# Mutating an antibody Fv against a Spiroplasma histidine triad protein

The Fv covers a mixed surface on the histidine triad protein of Spiroplasma: a hydrophobic patch formed by the N-terminal helix and nearby loops, bordered by polar and acidic side chains. All structures and binding effects described here come from a predictive model, and none from a laboratory measurement.

Target: MENCIFCKIINKEIPSKVIYENEFTIAFLDVFPNSDGHCLVIPKKHFENFELTDDQYAFEVLKTKKEVIKILRNKLPVEPTGFNYISNQGEQAFQTVFHYHEHIIPKYVKEEGYTFVIKKDEAKMTDLEKLHQLFK

Starting Fv: VH: QVQLVQSGAEVKKPGASVKVSCKASGYTFHLYNLNWMRQAPGQGLEWMGWINPMYDYATYADKFQGRVTFTLDTSISTAYMELSRLRSDDTAVYYCARAKGRYDYLGYWGQGTLVTVSS VL: DVVMTQSPLSLPVTLGQPASISCRSSQSLQDYYGNTRLHWYLQKPGQSPQLLIYLVSNRFSGVPDRFSGSGSGTDFTLKISRVEAEDVGVYYCMQTLKRPYTFGQGTKLEIK

Predicted starting complex, target first:
Amino acid sequence: MENCIFCKIINKEIPSKVIYENEFTIAFLDVFPNSDGHCLVIPKKHFENFELTDDQYAFEVLKTKKEVIKILRNKLPVEPTGFNYISNQGEQAFQTVFHYHEHIIPKYVKEEGYTFVIKKDEAKMTDLEKLHQLFK
Amino acid sequence: QVQLVQSGAEVKKPGASVKVSCKASGYTFHLYNLNWMRQAPGQGLEWMGWINPMYDYATYADKFQGRVTFTLDTSISTAYMELSRLRSDDTAVYYCARAKGRYDYLGYWGQGTLVTVSS
Amino acid sequence: DVVMTQSPLSLPVTLGQPASISCRSSQSLQDYYGNTRLHWYLQKPGQSPQLLIYLVSNRFSGVPDRFSGSGSGTDFTLKISRVEAEDVGVYYCMQTLKRPYTFGQGTKLEIK
């Protein structure tokens, strides 16, 4: 896509710090990392989000994620104790680059790096049993 | 809240350069493109291009290619537009604006910077 | 370049009456996901432009429901059901499908 920053990375118009690449996918370091080893895995074809991604490319992204965590554990000077895998879909879910990407965010200690805050209004939430009935 | 604050008005002679700043606040600066537009007196709006702060990548409308440069100082959340070899028809109000989302509809605008080019 | 043509260029309206502004593009503004990249702005006297409508028909946050947008293909319309004094200014349509992004010439709305 002409206006897609990640398409420009795929086409080598924008340099990136590539850590893994195959025919269908590329993985590269995030330039504003939350922790050491924070990277992105993306398909080499433009899809706006996970839901719109062709199954073939989505499966290749999942395979690449597994290869990338092996690389991260082997190459990083401190081994991660865990990972967060995040893909944001939609503006209200904090998506800002509209090319499907999977964050791989290493964790070393619970209190540092990627964290989250949950804001919920329990009074606005539907009774769980009523909600379940919608799926029957 | 998202806010874009631009530098003050400028008066320049033909052949000079001008550099307009746009200081952003209320959001994570590197996550969104900044667009630049201009509006000559009594005229409509004209898009000049955008810059992606995450990758420091700029694109320009062909009309301005070779005369305009977009730059950044990420440490102070500020974007700059520099226009060189000024001529009288560059007299305009210059705006920075941030897209609200992925379709580049411009939800947040700076207050504008009048640049007057006269001899 | 995609040319955006507005009509009328001048629109005097009696307070409380409806207003309608037309915008025509030189080519379809539909992207490959089926979204139509057409937006409307209002520039009040002495102010920066402000977004009213995005993607043909979606009102931006804080925009009164008397503003509505419609259209498809190359023909688009902004409607104000009851013009108020605060609606005075210049209205612009904008396309964001093809670079360079382009604006219509503007429609100046005035209370007569």

Numbering is sequential along each chain. Each mutant is made from, and compared with, the best design so far, called the incumbent.

## VH K100N

VH K100N, in CDR-H3, is predicted to be helpful and becomes the incumbent. The lysine only grazes target E91, whereas asparagine forms a hydrogen bond with it. A short, well-placed amide seems to suit this glutamate better than a long, flexible side chain of opposite charge.

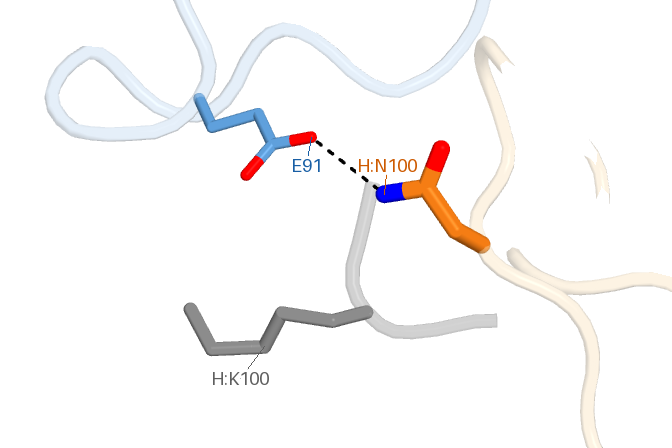
VH K100N beside target E91, with the old side chain gray, the new one orange and the target blue. These views use one predicted model apiece and draw its polar contacts as dashes; the text counts only contacts that most of the models share.

## VH N52R

The CDR-H2 mutation VH N52R is expected to reduce affinity sharply and is discarded. Asparagine rests against I5 in the target helix, but with arginine the model finds no reliable binding arrangement. There may be too little room for a long, charged residue.

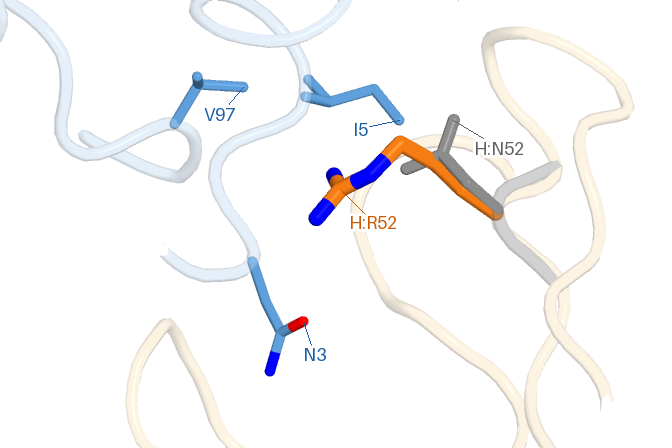
VH N52R overlaid on the incumbent's pose, near target N3, I5 and V97.

## VH D104Q and VL Y101F

Together, VH D104Q in CDR-H3 and VL Y101F in CDR-L3 are predicted to be very harmful, so the incumbent stays. The aspartate lies at the edge of contact with target N3, to which the tyrosine hydrogen-bonds. The mutant cannot be placed with confidence. Altering both polar neighbors of N3 may be the cause, though their effects cannot be separated.

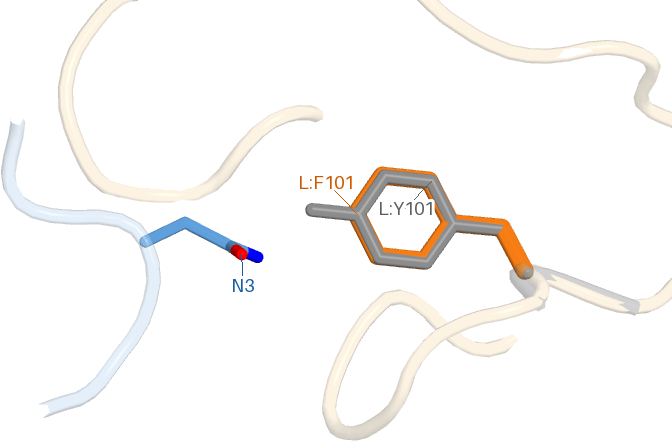
VL Y101F superimposed on the incumbent's pose, beside target N3.

## VH L31H and VL Y32Q

Pairing VH L31H in CDR-H1 with VL Y32Q in CDR-L1 is expected to enhance affinity, and both are carried forward. Histidine lies against target T96 as leucine does, perhaps offering a better match to its hydroxyl. Glutamine brushes target M1, where tyrosine has no lasting contact, while VL R99 loses a hydrogen bond to target N3. Either mutation could supply the gain.

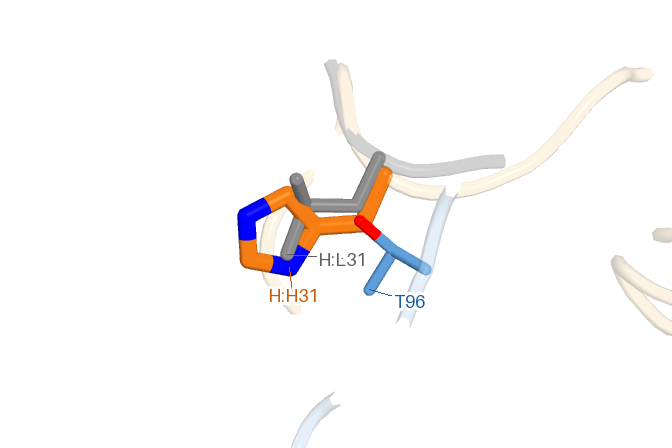
VH L31H next to target T96.

## VH N100H

VH N100H is predicted to be harmless but no improvement, and asparagine remains. Histidine keeps the CDR-H3 hydrogen bond to target E91 and adds packing against it. The tie suggests that the bond matters more than the extra surface.

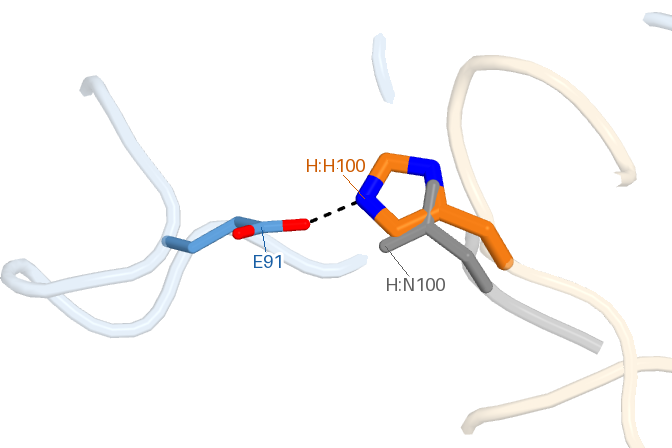
VH N100H with target E91.

## VH G101P and VL R37M

The mutant with VH G101P in CDR-H3 and VL R37M in CDR-L1 is expected to have enhanced affinity and takes over as incumbent. Proline settles against target T96 and F98, which glycine scarcely reaches, and its ring may also stiffen the loop. Methionine gives up the arginine's faint contact with target M1, and VL R99 regains its hydrogen bond to target N3. The new packing is a plausible explanation, but proline is not tested alone.

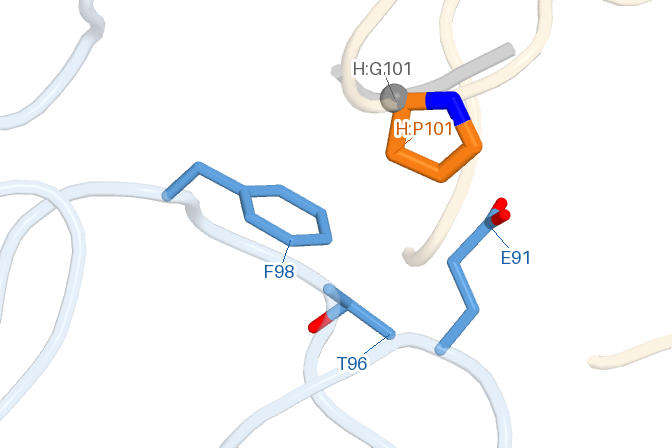
VH G101P among target E91, T96 and F98.

## VL R99E

Reversing a CDR-L3 charge with VL R99E is expected to leave affinity about the same, so the incumbent stands. Arginine packs against target E2, forms a salt bridge with it, and hydrogen-bonds to its backbone and to target N3. Glutamate loses all this and puts a negative charge near E2. Compensation may come from removing the arginine's repulsion with target K8 and from a new hydrogen bond between VH D104 and target N3.

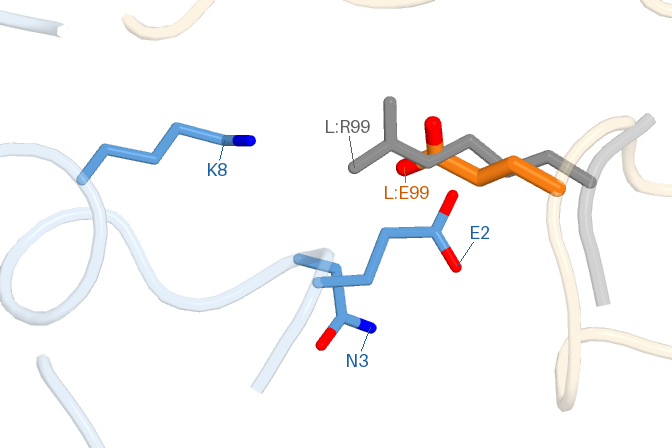
VL R99E near target E2, N3 and K8.

## VH H30A and VH H31L

In CDR-H1, VH H30A with the reversion VH H31L is predicted to be harmful and is dropped. The positions still meet target F32 and T96, respectively. VH M54 gains contact with target V31 and VL Y33 with target H46, but VL R99 loses its hydrogen bond to target N3. One or both histidines may fit better than their replacements.

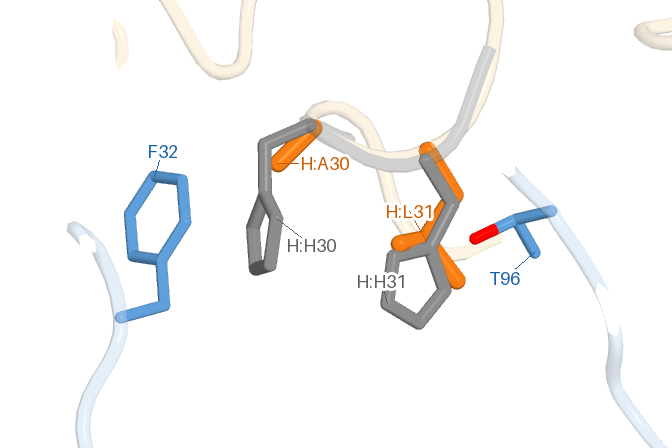
VH H30A and VH H31L with target F32 and T96.

## VH M54Q and VL R99E

Combining VH M54Q in CDR-H2 with VL R99E is predicted to be neutral, and neither is kept. Glutamine, similar in length to methionine, preserves the packing against target F32. The glutamate again forfeits the arginine's bonds to target E2 and N3, while VH D104 again picks up N3.

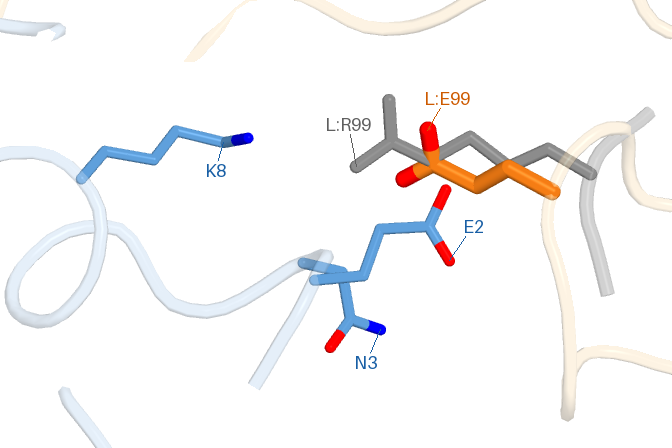
VL R99E in the double mutant, with target E2, N3 and K8.

## VL R99Y

Little change in affinity is expected from VL R99Y, and arginine stays. Tyrosine retains only the packing against target E2. The hydrogen bond to target N3 from VL Y101 also disappears, and one from VH D104 forms. This polar edge appears able to exchange partners at little cost.

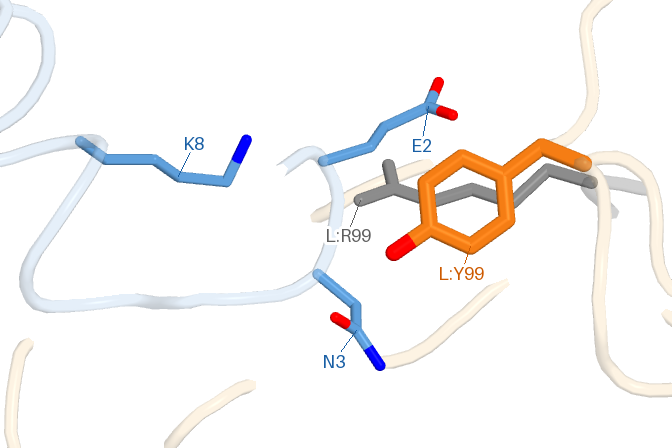
VL R99Y beside target E2, N3 and K8.

## VH Y57I

VH Y57I, in CDR-H2, is expected to reduce affinity and is set aside. Tyrosine spans target I5, K8 and I14, but isoleucine reaches only I14. Hydrophobicity alone is probably insufficient without the ring's reach to the helix.

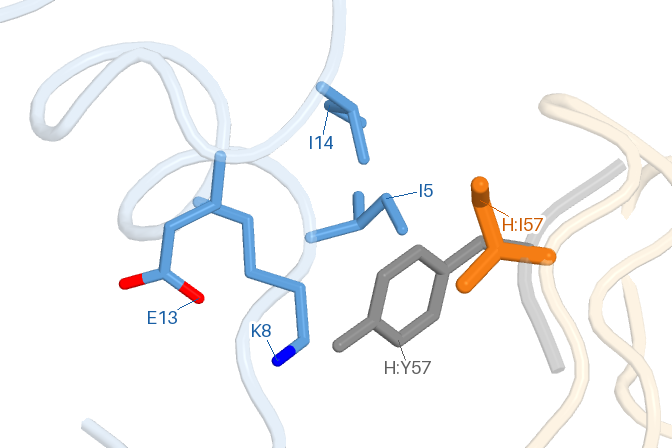
VH Y57I with target I5, K8, E13 and I14.

## VH M54I

A harmful effect is predicted for VH M54I, so CDR-H2 keeps its methionine. Isoleucine maintains contact with target F32 and adds V31, so the contacts do not explain the loss. Its branched shape may fit less comfortably than flexible methionine or glutamine.

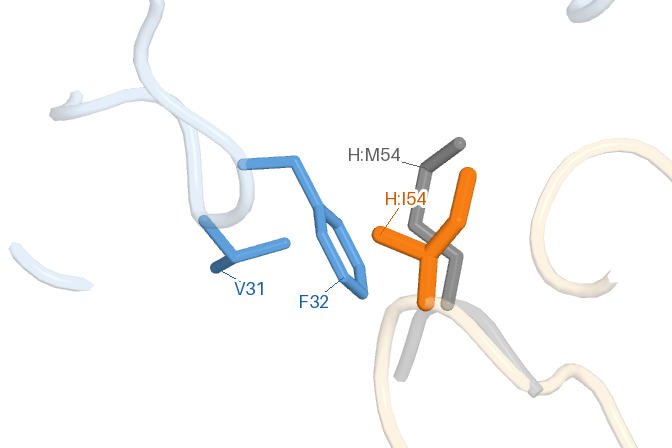
VH M54I next to target V31 and F32.

## VH H30Y

VH H30Y is predicted to be harmless, without displacing the incumbent. Either ring lies against target F32, suggesting that this CDR-H1 site accommodates a somewhat larger polar aromatic residue.

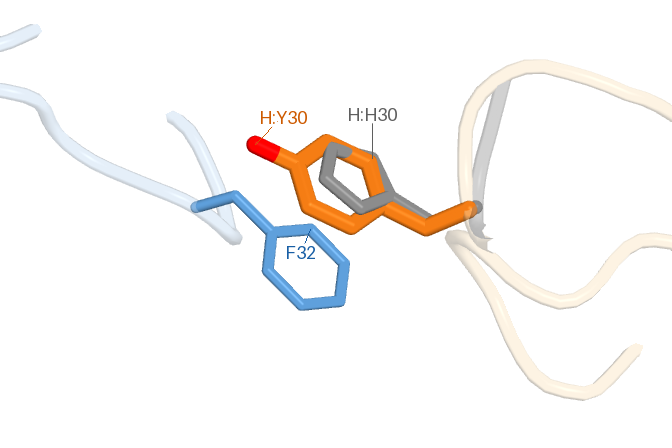
VH H30Y beside target F32.

## VH P53S and VH Y55N

The CDR-H2 pair VH P53S and VH Y55N is expected to reduce affinity greatly and is rejected. Proline only skims target F32, but tyrosine nestles among target I5, F6, I9, I14 and V31. No dependable complex emerges for the mutant. A small amide is unlikely to fill that hydrophobic patch, although losing proline could also loosen the loop.

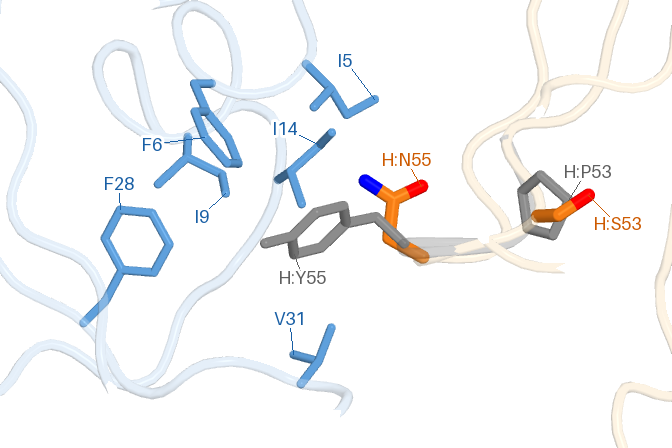
VH P53S and VH Y55N overlaid on the incumbent's pose, with target I5, F6, I9, I14, F28 and V31.

## VH H30W and VH N52V

VH H30W in CDR-H1 with VH N52V in CDR-H2 is predicted to be severely harmful, and the incumbent holds. Their respective contacts with target F32 and I5 persist, leaving the loss unexplained. Tryptophan may be too bulky, or the asparagine may help shape its loop.

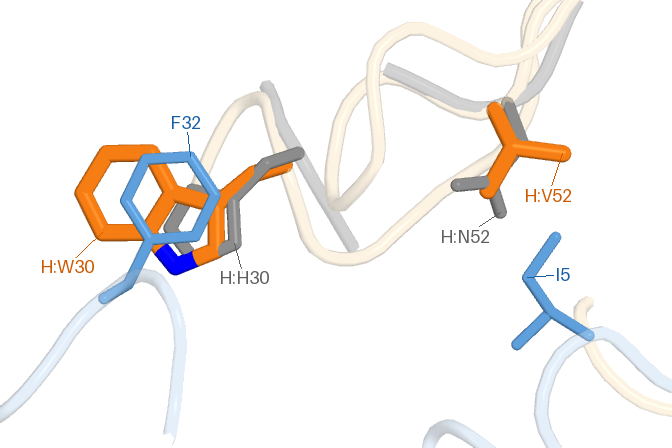
VH H30W and VH N52V with target F32 and I5.

## VH H30F and VH M54N

A large reduction in affinity is expected from VH H30F with VH M54N, and neither is adopted. Both positions touch target F32 before and after, so the cause is unclear. Asparagine may be too short to cover that ring well, or phenylalanine may lack a useful polar group shared by histidine and tyrosine.

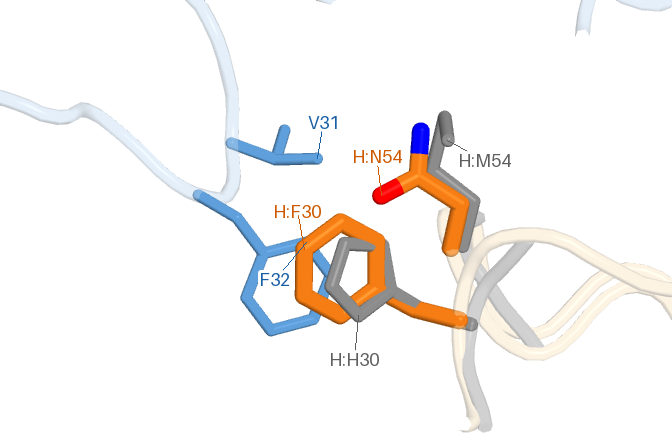
VH H30F and VH M54N near target V31 and F32.

## VH L31H, K100N and G101P with VL Y32Q and R37M

The best design carries these five mutations. Together they are expected to enhance affinity greatly over the starting Fv, though confidence in the modeled interface is moderate.

Final Fv: VH: QVQLVQSGAEVKKPGASVKVSCKASGYTFHHYNLNWMRQAPGQGLEWMGWINPMYDYATYADKFQGRVTFTLDTSISTAYMELSRLRSDDTAVYYCARANPRYDYLGYWGQGTLVTVSS VL: DVVMTQSPLSLPVTLGQPASISCRSSQSLQDQYGNTMLHWYLQKPGQSPQLLIYLVSNRFSGVPDRFSGSGSGTDFTLKISRVEAEDVGVYYCMQTLKRPYTFGQGTKLEIK

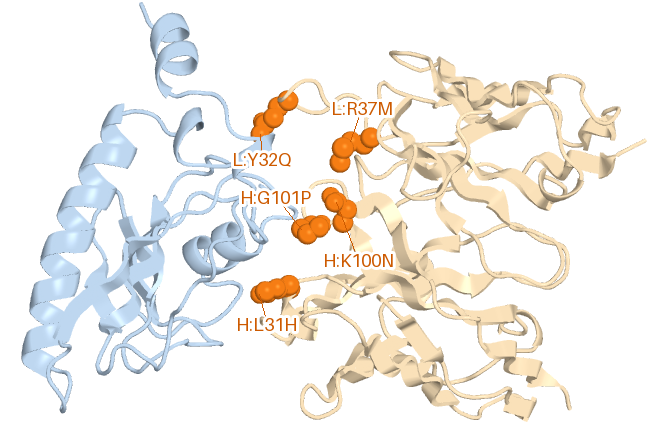
The final complex, with the target pale blue, the Fv pale orange and the mutated side chains as orange spheres.

The predictions favor an aromatic core, with VH Y55 and Y57 covering the hydrophobic patch around target I5 and I14. Beside it, they favor compact asparagine at VH 52 and, against target F32, a long, unbranched residue at VH 54 and histidine or tyrosine at VH 30.

Target E91 is best served by a compact hydrogen-bond donor at VH 100. Target T96 and F98 are covered by VH H31 and P101, each favored as part of a double mutation. VH R102 and VL Y33 engage target E48, but neither is varied. VL 99 tolerates quite different side chains, perhaps because target N3 keeps a polar partner in VL Y101 or VH D104.

The predictions argue against arginine at VH 52 and isoleucine at VH 54 or 57. With less certainty about the individual mutations, they also disfavor shrinking VH Y55, shortening VH 54 to asparagine, removing both CDR-H1 histidines, pairing VH W30 with VH V52, and stripping the VH D104 charge together with the VL Y101 hydroxyl.